# Shaping a nanobody against dethiobiotin synthase

A tyrosine on a short strand, flanked by a proline and a leucine, is the landmark of this site on dethiobiotin synthase, a biotin-pathway enzyme from Pasteurellaceae. However believable they seem, all structures and binding outcomes here are computed, not measured.

Target sequence: MGKVLFVSGIDTDIGKSIATGYYAKHLMQQGYSVITQKMVQTGCQDISTDIIVHRKIQGIALTEEDRQGITCPYLFDYPCSPHLSARLQQTCIDEKTIEKSTALLAQNYDYVLLEGAGA

Starting nanobody: QVQLQESGGGLVQTGGSLRLSCKASGRSFSSLAMAWSRQAPGKQREFVASIGRSGSNTYYSGSVKGRFTVSRDNAKETVYLQMNDLKPEDSAVYYCAAADAGAGPTVLALYDYWGRGTQVTVSS

Backbone model:
Amino acid sequence: MGKVLFVSGIDTDIGKSIATGYYAKHLMQQGYSVITQKMVQTGCQDISTDIIVHRKIQGIALTEEDRQGITCPYLFDYPCSPHLSARLQQTCIDEKTIEKSTALLAQNYDYVLLEGAGA
Amino acid sequence: QVQLQESGGGLVQTGGSLRLSCKASGRSFSSLAMAWSRQAPGKQREFVASIGRSGSNTYYSGSVKGRFTVSRDNAKETVYLQMNDLKPEDSAVYYCAAADAGAGPTVLALYDYWGRGTQVTVSS
Repeated sequence: MGKVLFVSGIDTDIGKSIATGYYAKHLMQQGYSVITQKMVQTGCQDISTDIIVHRKIQGIALTEEDRQGITCPYLFDYPCSPHLSARLQQTCIDEKTIEKSTALLAQNYDYVLLEGAGA
Repeated sequence: QVQLQESGGGLVQTGGSLRLSCKASGRSFSSLAMAWSRQAPGKQREFVASIGRSGSNTYYSGSVKGRFTVSRDNAKETVYLQMNDLKPEDSAVYYCAAADAGAGPTVLALYDYWGRGTQVTVSS
């Protein structure tokens, strides 16, 4: 099972995505297989735009897990309010579903970088 | 285990309506998030709609939003898909799916239980 690293503590969604991508690139340069993961993203239909940013920084194509959506289990083309209180976020996403997607990724990668929800 | 049985498919004219049902048996229905998916010949199965176990969290693909409504009746252990303003592009086998989750993910790979499907054919 791969290691799961949680990426948090950054004030902006853009800065968090860039930081996640560069940390993934750094670990790849150390010889590890690495994938990044989101919990939720709104305003997207097909693929999380944050995941696209991660893959561009990593210098790799979209993975099969990205195409299946496993790397972003809650993807909406309209606003869900992931930045609301923790209680309201829990009504939009389910933690067990996030854990399941993380476990699937950890079976195939040395590192899974889980980007925290909200900013 | 959960067993899922879809019904209500059929042939309908463009602009028409159908209501699909999915009856669940076995495990407690009220603990499950439910989803509808569809697969047309030669295409990948695609997400249509999901509903959380409380009934208040509903999500729709962009291609059906505004035309389709997902709902559930926990007493009848049934989830529904009301399909209005049907188009030939909606022709597909529609599948019901379930996951042990509070809010239904939009990713079909995260659903554990699947029905056998019901055919919807929309004539032009």

Residues are numbered sequentially along each chain, not by an antibody scheme. Substitutions are always in the nanobody, and each mutant is compared with the template, the best design so far. The starting design has no reliably modelled position on the target, so its contacts are unknown.

## The CDR2 and CDR3 binding loops

What does A103->L, a larger hydrophobic side chain in CDR3, do?

Result: Computed binding goes down. The docking remains uncertain, so no contact explains why.

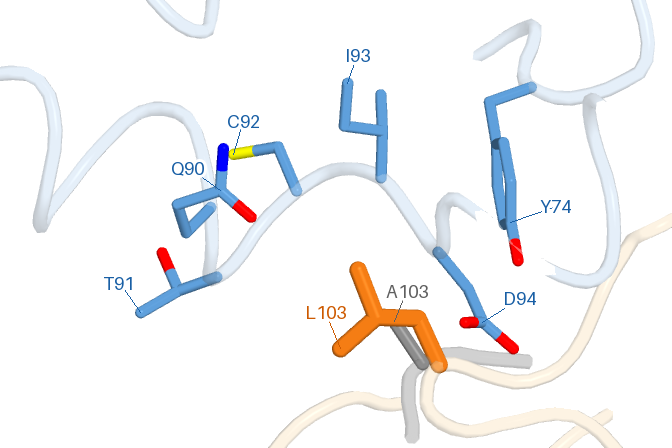
A103->L near target Y74, C92 and I93, with the old side chain gray, the new one orange and target residues blue. Dashes in these pictures mark polar contacts in a single prediction; the text goes by what most predictions agree on, which may be fewer bonds.

What if T106->L replaces a hydroxyl-bearing CDR3 residue with a nonpolar one?

Result: The mutant is a poorer predicted binder, still without a dependable placement.

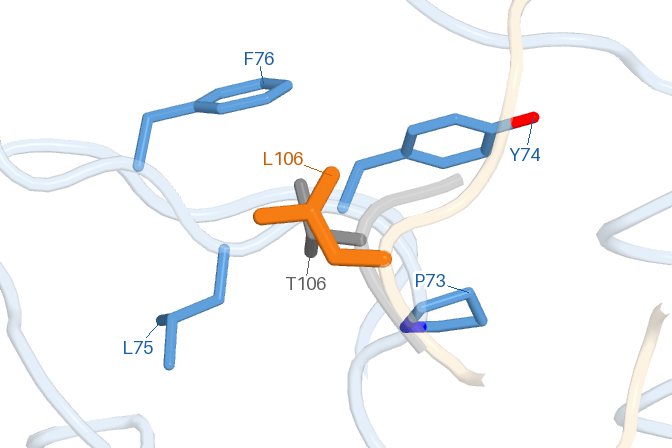
T106->L beside target P73, Y74, L75 and F76.

How does T58->N + D112->T fare, putting an amide in CDR2 and removing a charge from CDR3?

Result: It is predicted to bind more weakly. There is no trustworthy interface to interpret.

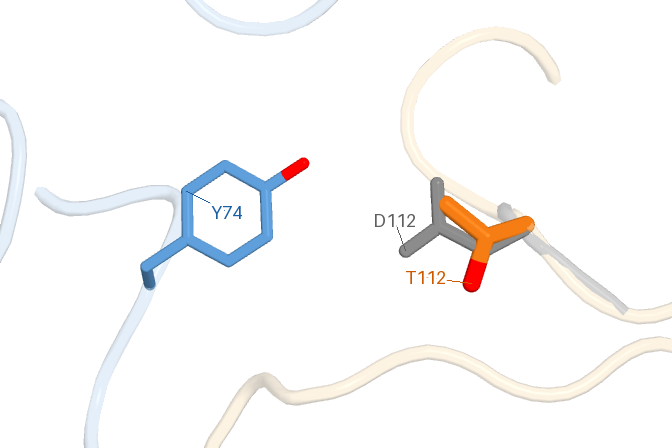
D112->T near target Y74, with the old binder laid onto the new pose.

What comes of L110->Y, an aromatic ring late in CDR3?

Result: Computed binding falls, and the nanobody's position stays unresolved.

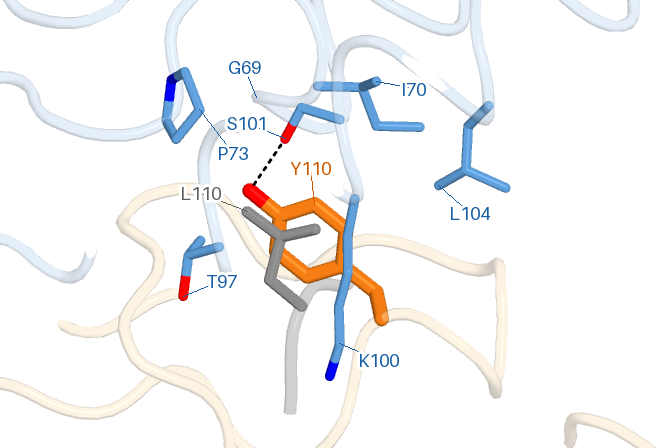
L110->Y among target P73, T97, K100 and L104.

What happens when A101->P + G102->L restricts the CDR3 backbone?

Result: This is a poorer predicted binder, with no settled contacts to supply a reason.

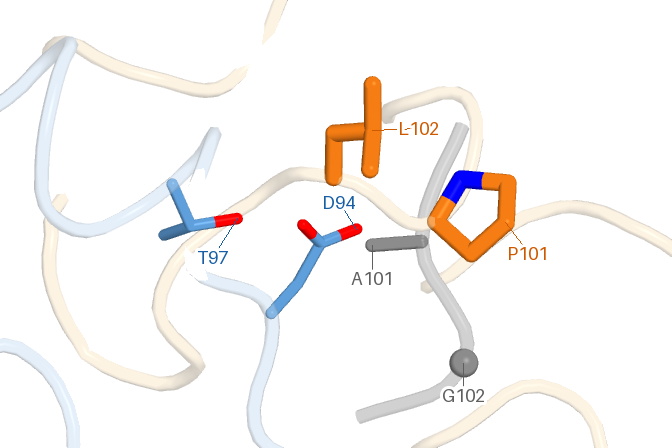
A101->P + G102->L near target D94 and T97, with the old binder superimposed on the new pose.

What about S54->D + G104->A, adding a charge to CDR2 and a methyl group to CDR3?

Result: The mutant is predicted to bind far more tightly and becomes the template. It now has a defined position, yet nanobody D54 makes no lasting contact and A104 only grazes target Y74. Alanine may steady the loop, but the contacts do not explain the gain, and neither substitution can be credited alone.

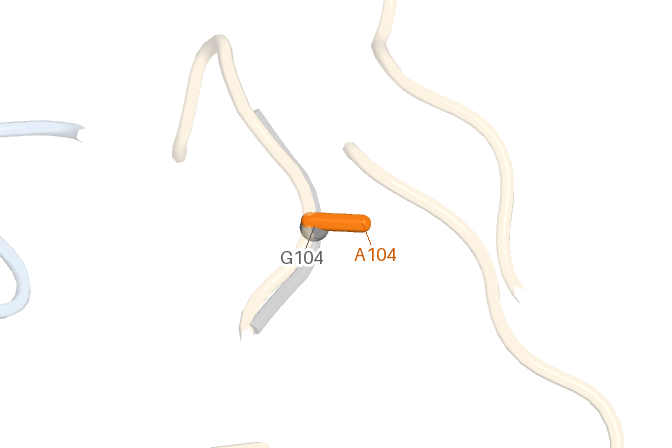
G104->A, with no target residue close enough to draw.

## CDR3 along the target helix

Nanobody D100 and D112 form salt bridges with target K96 and K100, respectively. What does D100->E + D112->S do?

Result: Computed binding drops sharply, and the docking becomes uncertain. Serine cannot form a salt bridge, a plausible cause, though the longer glutamate may contribute.

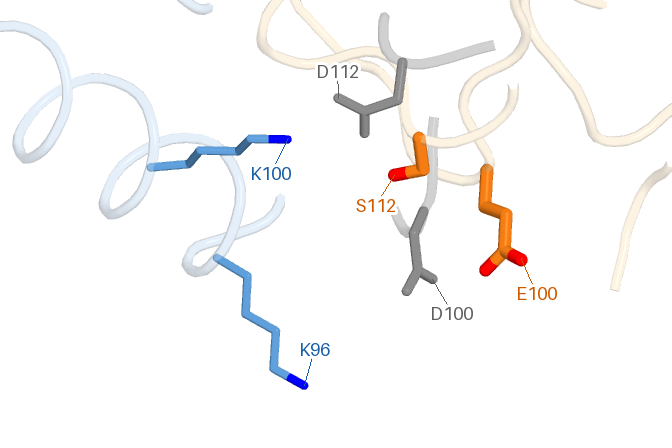
D100->E + D112->S with target K96 and K100.

Nanobody L110 nestles among target P73, T97, K100 and S101. How does L110->F fare?

Result: It is a far poorer predicted binder and cannot be placed reliably. The rigid ring probably fits this space less well than leucine's branched chain.

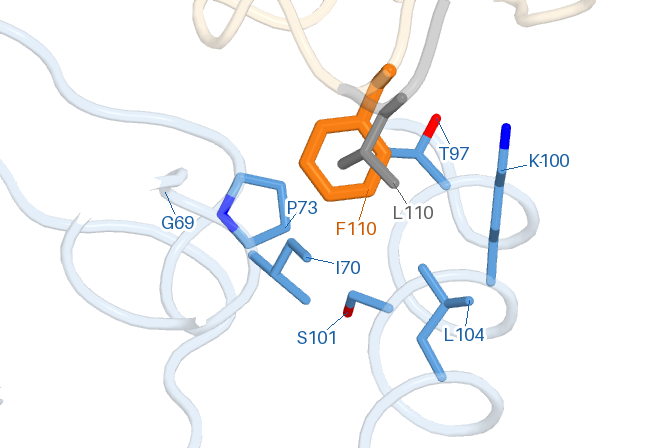
L110->F among target P73, T97, K100 and S101.

Nanobody A101 rests on target D94, while A103 lies against target Y74, C92 and I93, its backbone hydrogen-bonded to the tyrosine. What follows from A101->Y + A103->K?

Result: The mutant is predicted to bind much more weakly, with no clear interface. Either large side chain could crowd this closely fitted stretch.

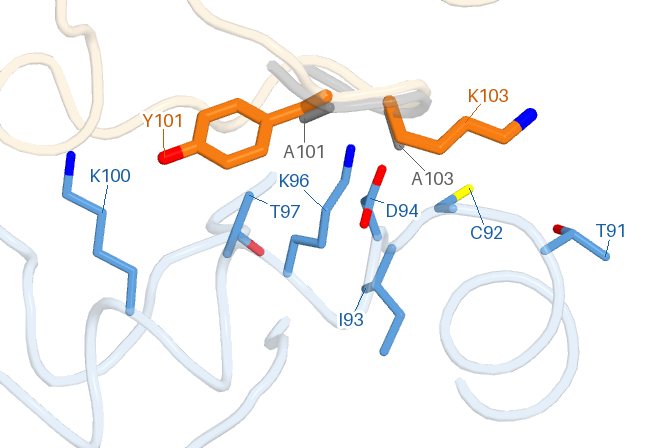
A101->Y + A103->K near target C92, I93, D94 and T97.

## The loops around the target strand

Nanobody A104 brushes target Y74, and P105 sits against target Y74 and T97. What does A104->V + P105->M change?

Result: Computed binding goes down steeply and the defined placement is lost. Added bulk or the loss of proline's rigidity may distort the loop.

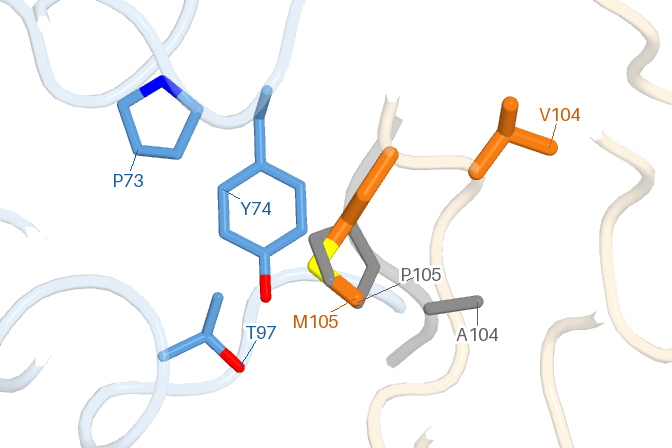
A104->V + P105->M beside target P73, Y74 and T97.

In CDR2, N57 skims target T91 and C92. In CDR3, T106 hydrogen-bonds to the backbone of target P73 and L75 and leans on F76. What about N57->Y + T106->R?

Result: The pair gives a poorer predicted binder. The tyrosine reaches target F76, L88 and C92. The arginine bonds to the backbone of target D46 and C72 and keeps a main-chain bond to P73, but threonine's side-chain bonds disappear. Nanobody Y59, G102 and A109 also lose contacts, suggesting that the interface shifts.

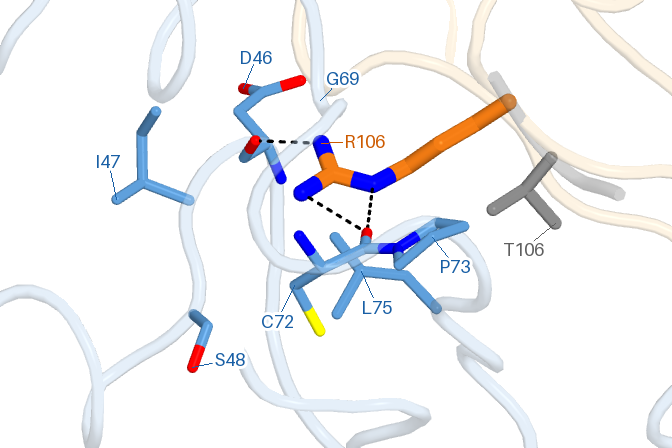
T106->R with target D46, C72, P73 and L75.

With nanobody A101 against target D94, and P105 against target Y74 and T97, what does A101->G + P105->I do?

Result: Predicted binding is far weaker, leaving no dependable docking. Both substitutions free the backbone, which may cost the loop its shape.

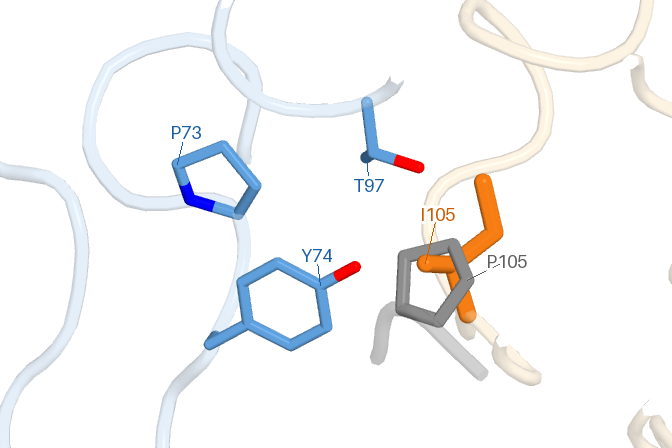
P105->I beside target P73, Y74 and T97.

Nanobody V107 touches target G69 and P73, and A101 touches target D94. How does A101->S + V107->A fare?

Result: Computed binding goes up, and this mutant becomes the template. The serine hydrogen-bonds to target T97, while the alanine keeps valine's contacts and adds a backbone-to-backbone bond with target P73. The new hydroxyl, a closer backbone approach or both could be responsible.

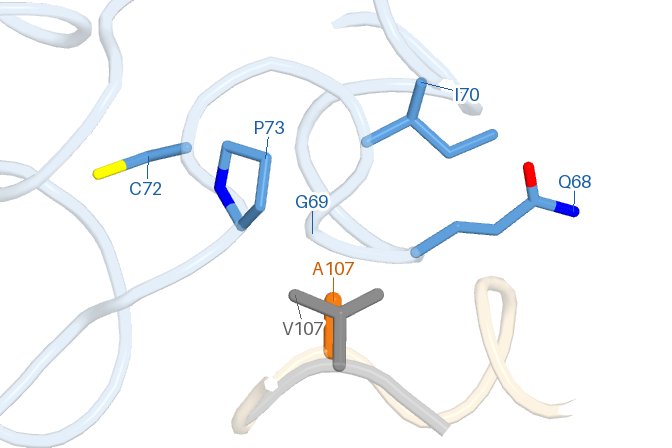
V107->A near target G69, I70 and P73.

Nanobody A103 fits against target Y74, C92 and I93, and T106 bonds to the backbone of target P73 and L75. What comes of A103->S + T106->R?

Result: This is a much poorer predicted binder. The serine hydrogen-bonds to target Y74 but leaves C92 and I93, and the arginine lacks threonine's side-chain bonds. New bonds appear elsewhere, but nanobody Y59 and G102 lose theirs to target D77 and D94. Both arginine mutants disturb these two residues, which casts suspicion on T106->R without isolating it.

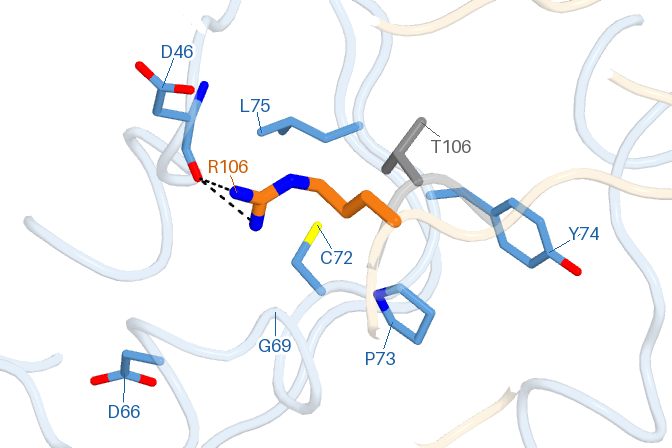
T106->R with target C72, P73, Y74 and L75.

## CDR3 from base to tip

In the present template, nanobody D100 has no stable partner on the target. What does D100->E do alone?

Result: Computed binding is essentially unchanged, so the template stays. The glutamate just reaches target T97, and nanobody Y59 and Y60 gain contacts without net benefit. This points toward D112->S as the cause of the earlier pair's drop, although that template had a salt bridge to target K96 to lose as well.

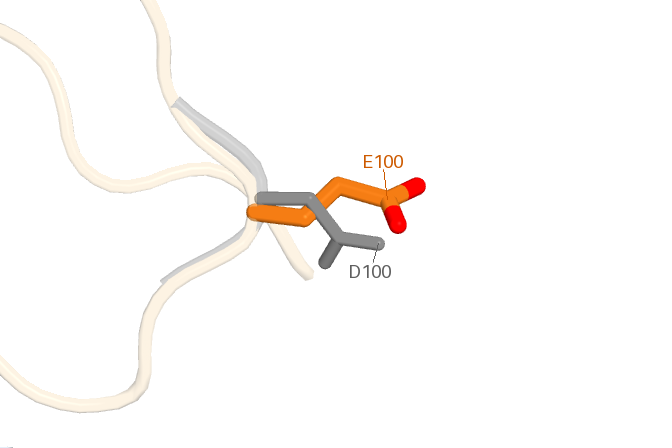
D100->E, with no target residue near enough to show.

Nanobody A99 likewise makes no consistent target contact. What is the effect of A99->L?

Result: The mutant is predicted to bind more tightly and takes over as the template. Leucine only brushes target T97 and K100. Elsewhere, nanobody Y60 gains a backbone bond to target Y78, and A103 and P105 gain packing, while Y59 gives up a bond to target D77. The benefit may be indirect, with leucine supporting the loop's base.

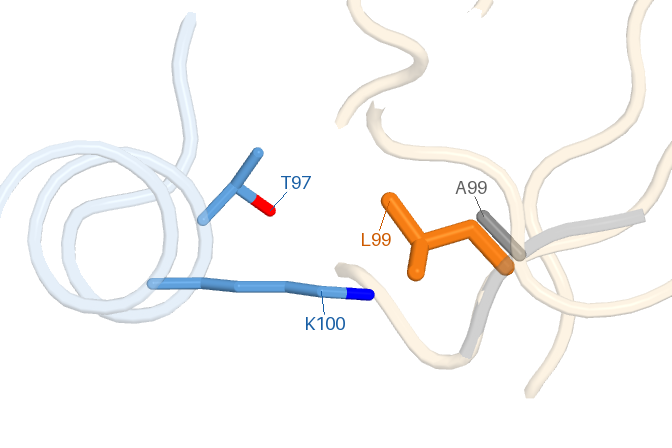
A99->L near target T97 and K100.

Nanobody P105 now lies against target P73, Y74 and T97. What happens with P105->S?

Result: Computed binding falls a long way. Serine bonds to the backbone of target P73 and still touches Y74, but leaves T97. Nanobody Y59, Y60 and G102 lose hydrogen bonds, although K65 gains a salt bridge with target D77. Proline's ring probably provides a shape and fit that serine, methionine and isoleucine all lack.

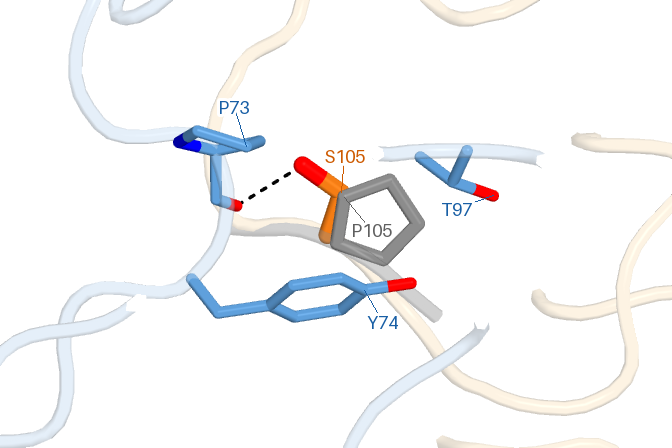
P105->S beside target P73, Y74 and T97.

## The whole interface

The best design carries S54->D + A99->L + A101->S + G104->A + V107->A. It is a far better predicted binder than the start, with a confidently modelled interface.

Final sequence: QVQLQESGGGLVQTGGSLRLSCKASGRSFSSLAMAWSRQAPGKQREFVASIGRDGSNTYYSGSVKGRFTVSRDNAKETVYLQMNDLKPEDSAVYYCAALDSGAAPTALALYDYWGRGTQVTVSS

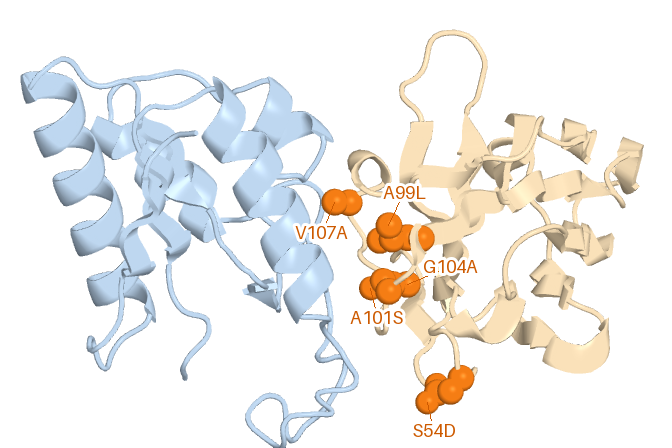
The final complex, with the target pale blue, the nanobody pale orange and side chains that differ from the start as orange spheres.

The predictions favor a compact CDR3 fitted around target P73 and Y74. Nanobody A103 and P105 supply close nonpolar packing, T106 offers a short hydroxyl side chain to the target backbone, and small A107 bonds through its own backbone. Toward the helix, the models favor a small polar residue at nanobody 101 for target D94 and T97, leucine at 110, and an acid at 112 opposite target K100. Leucine at 99 seems to help indirectly, as alanine at 104 may. Outside CDR3, nanobody N57 bonds to target T91, while Y59, Y60 and K65 cover target F76 to Y78.

The predictions argue against replacing nanobody P105 or putting an aromatic ring at 110. Less certainly, because the evidence comes from paired substitutions, they disfavor bulk at 101, arginine at 106 and removing the charge at 112. Every mutant that enlarges A103 is also a poorer predicted binder.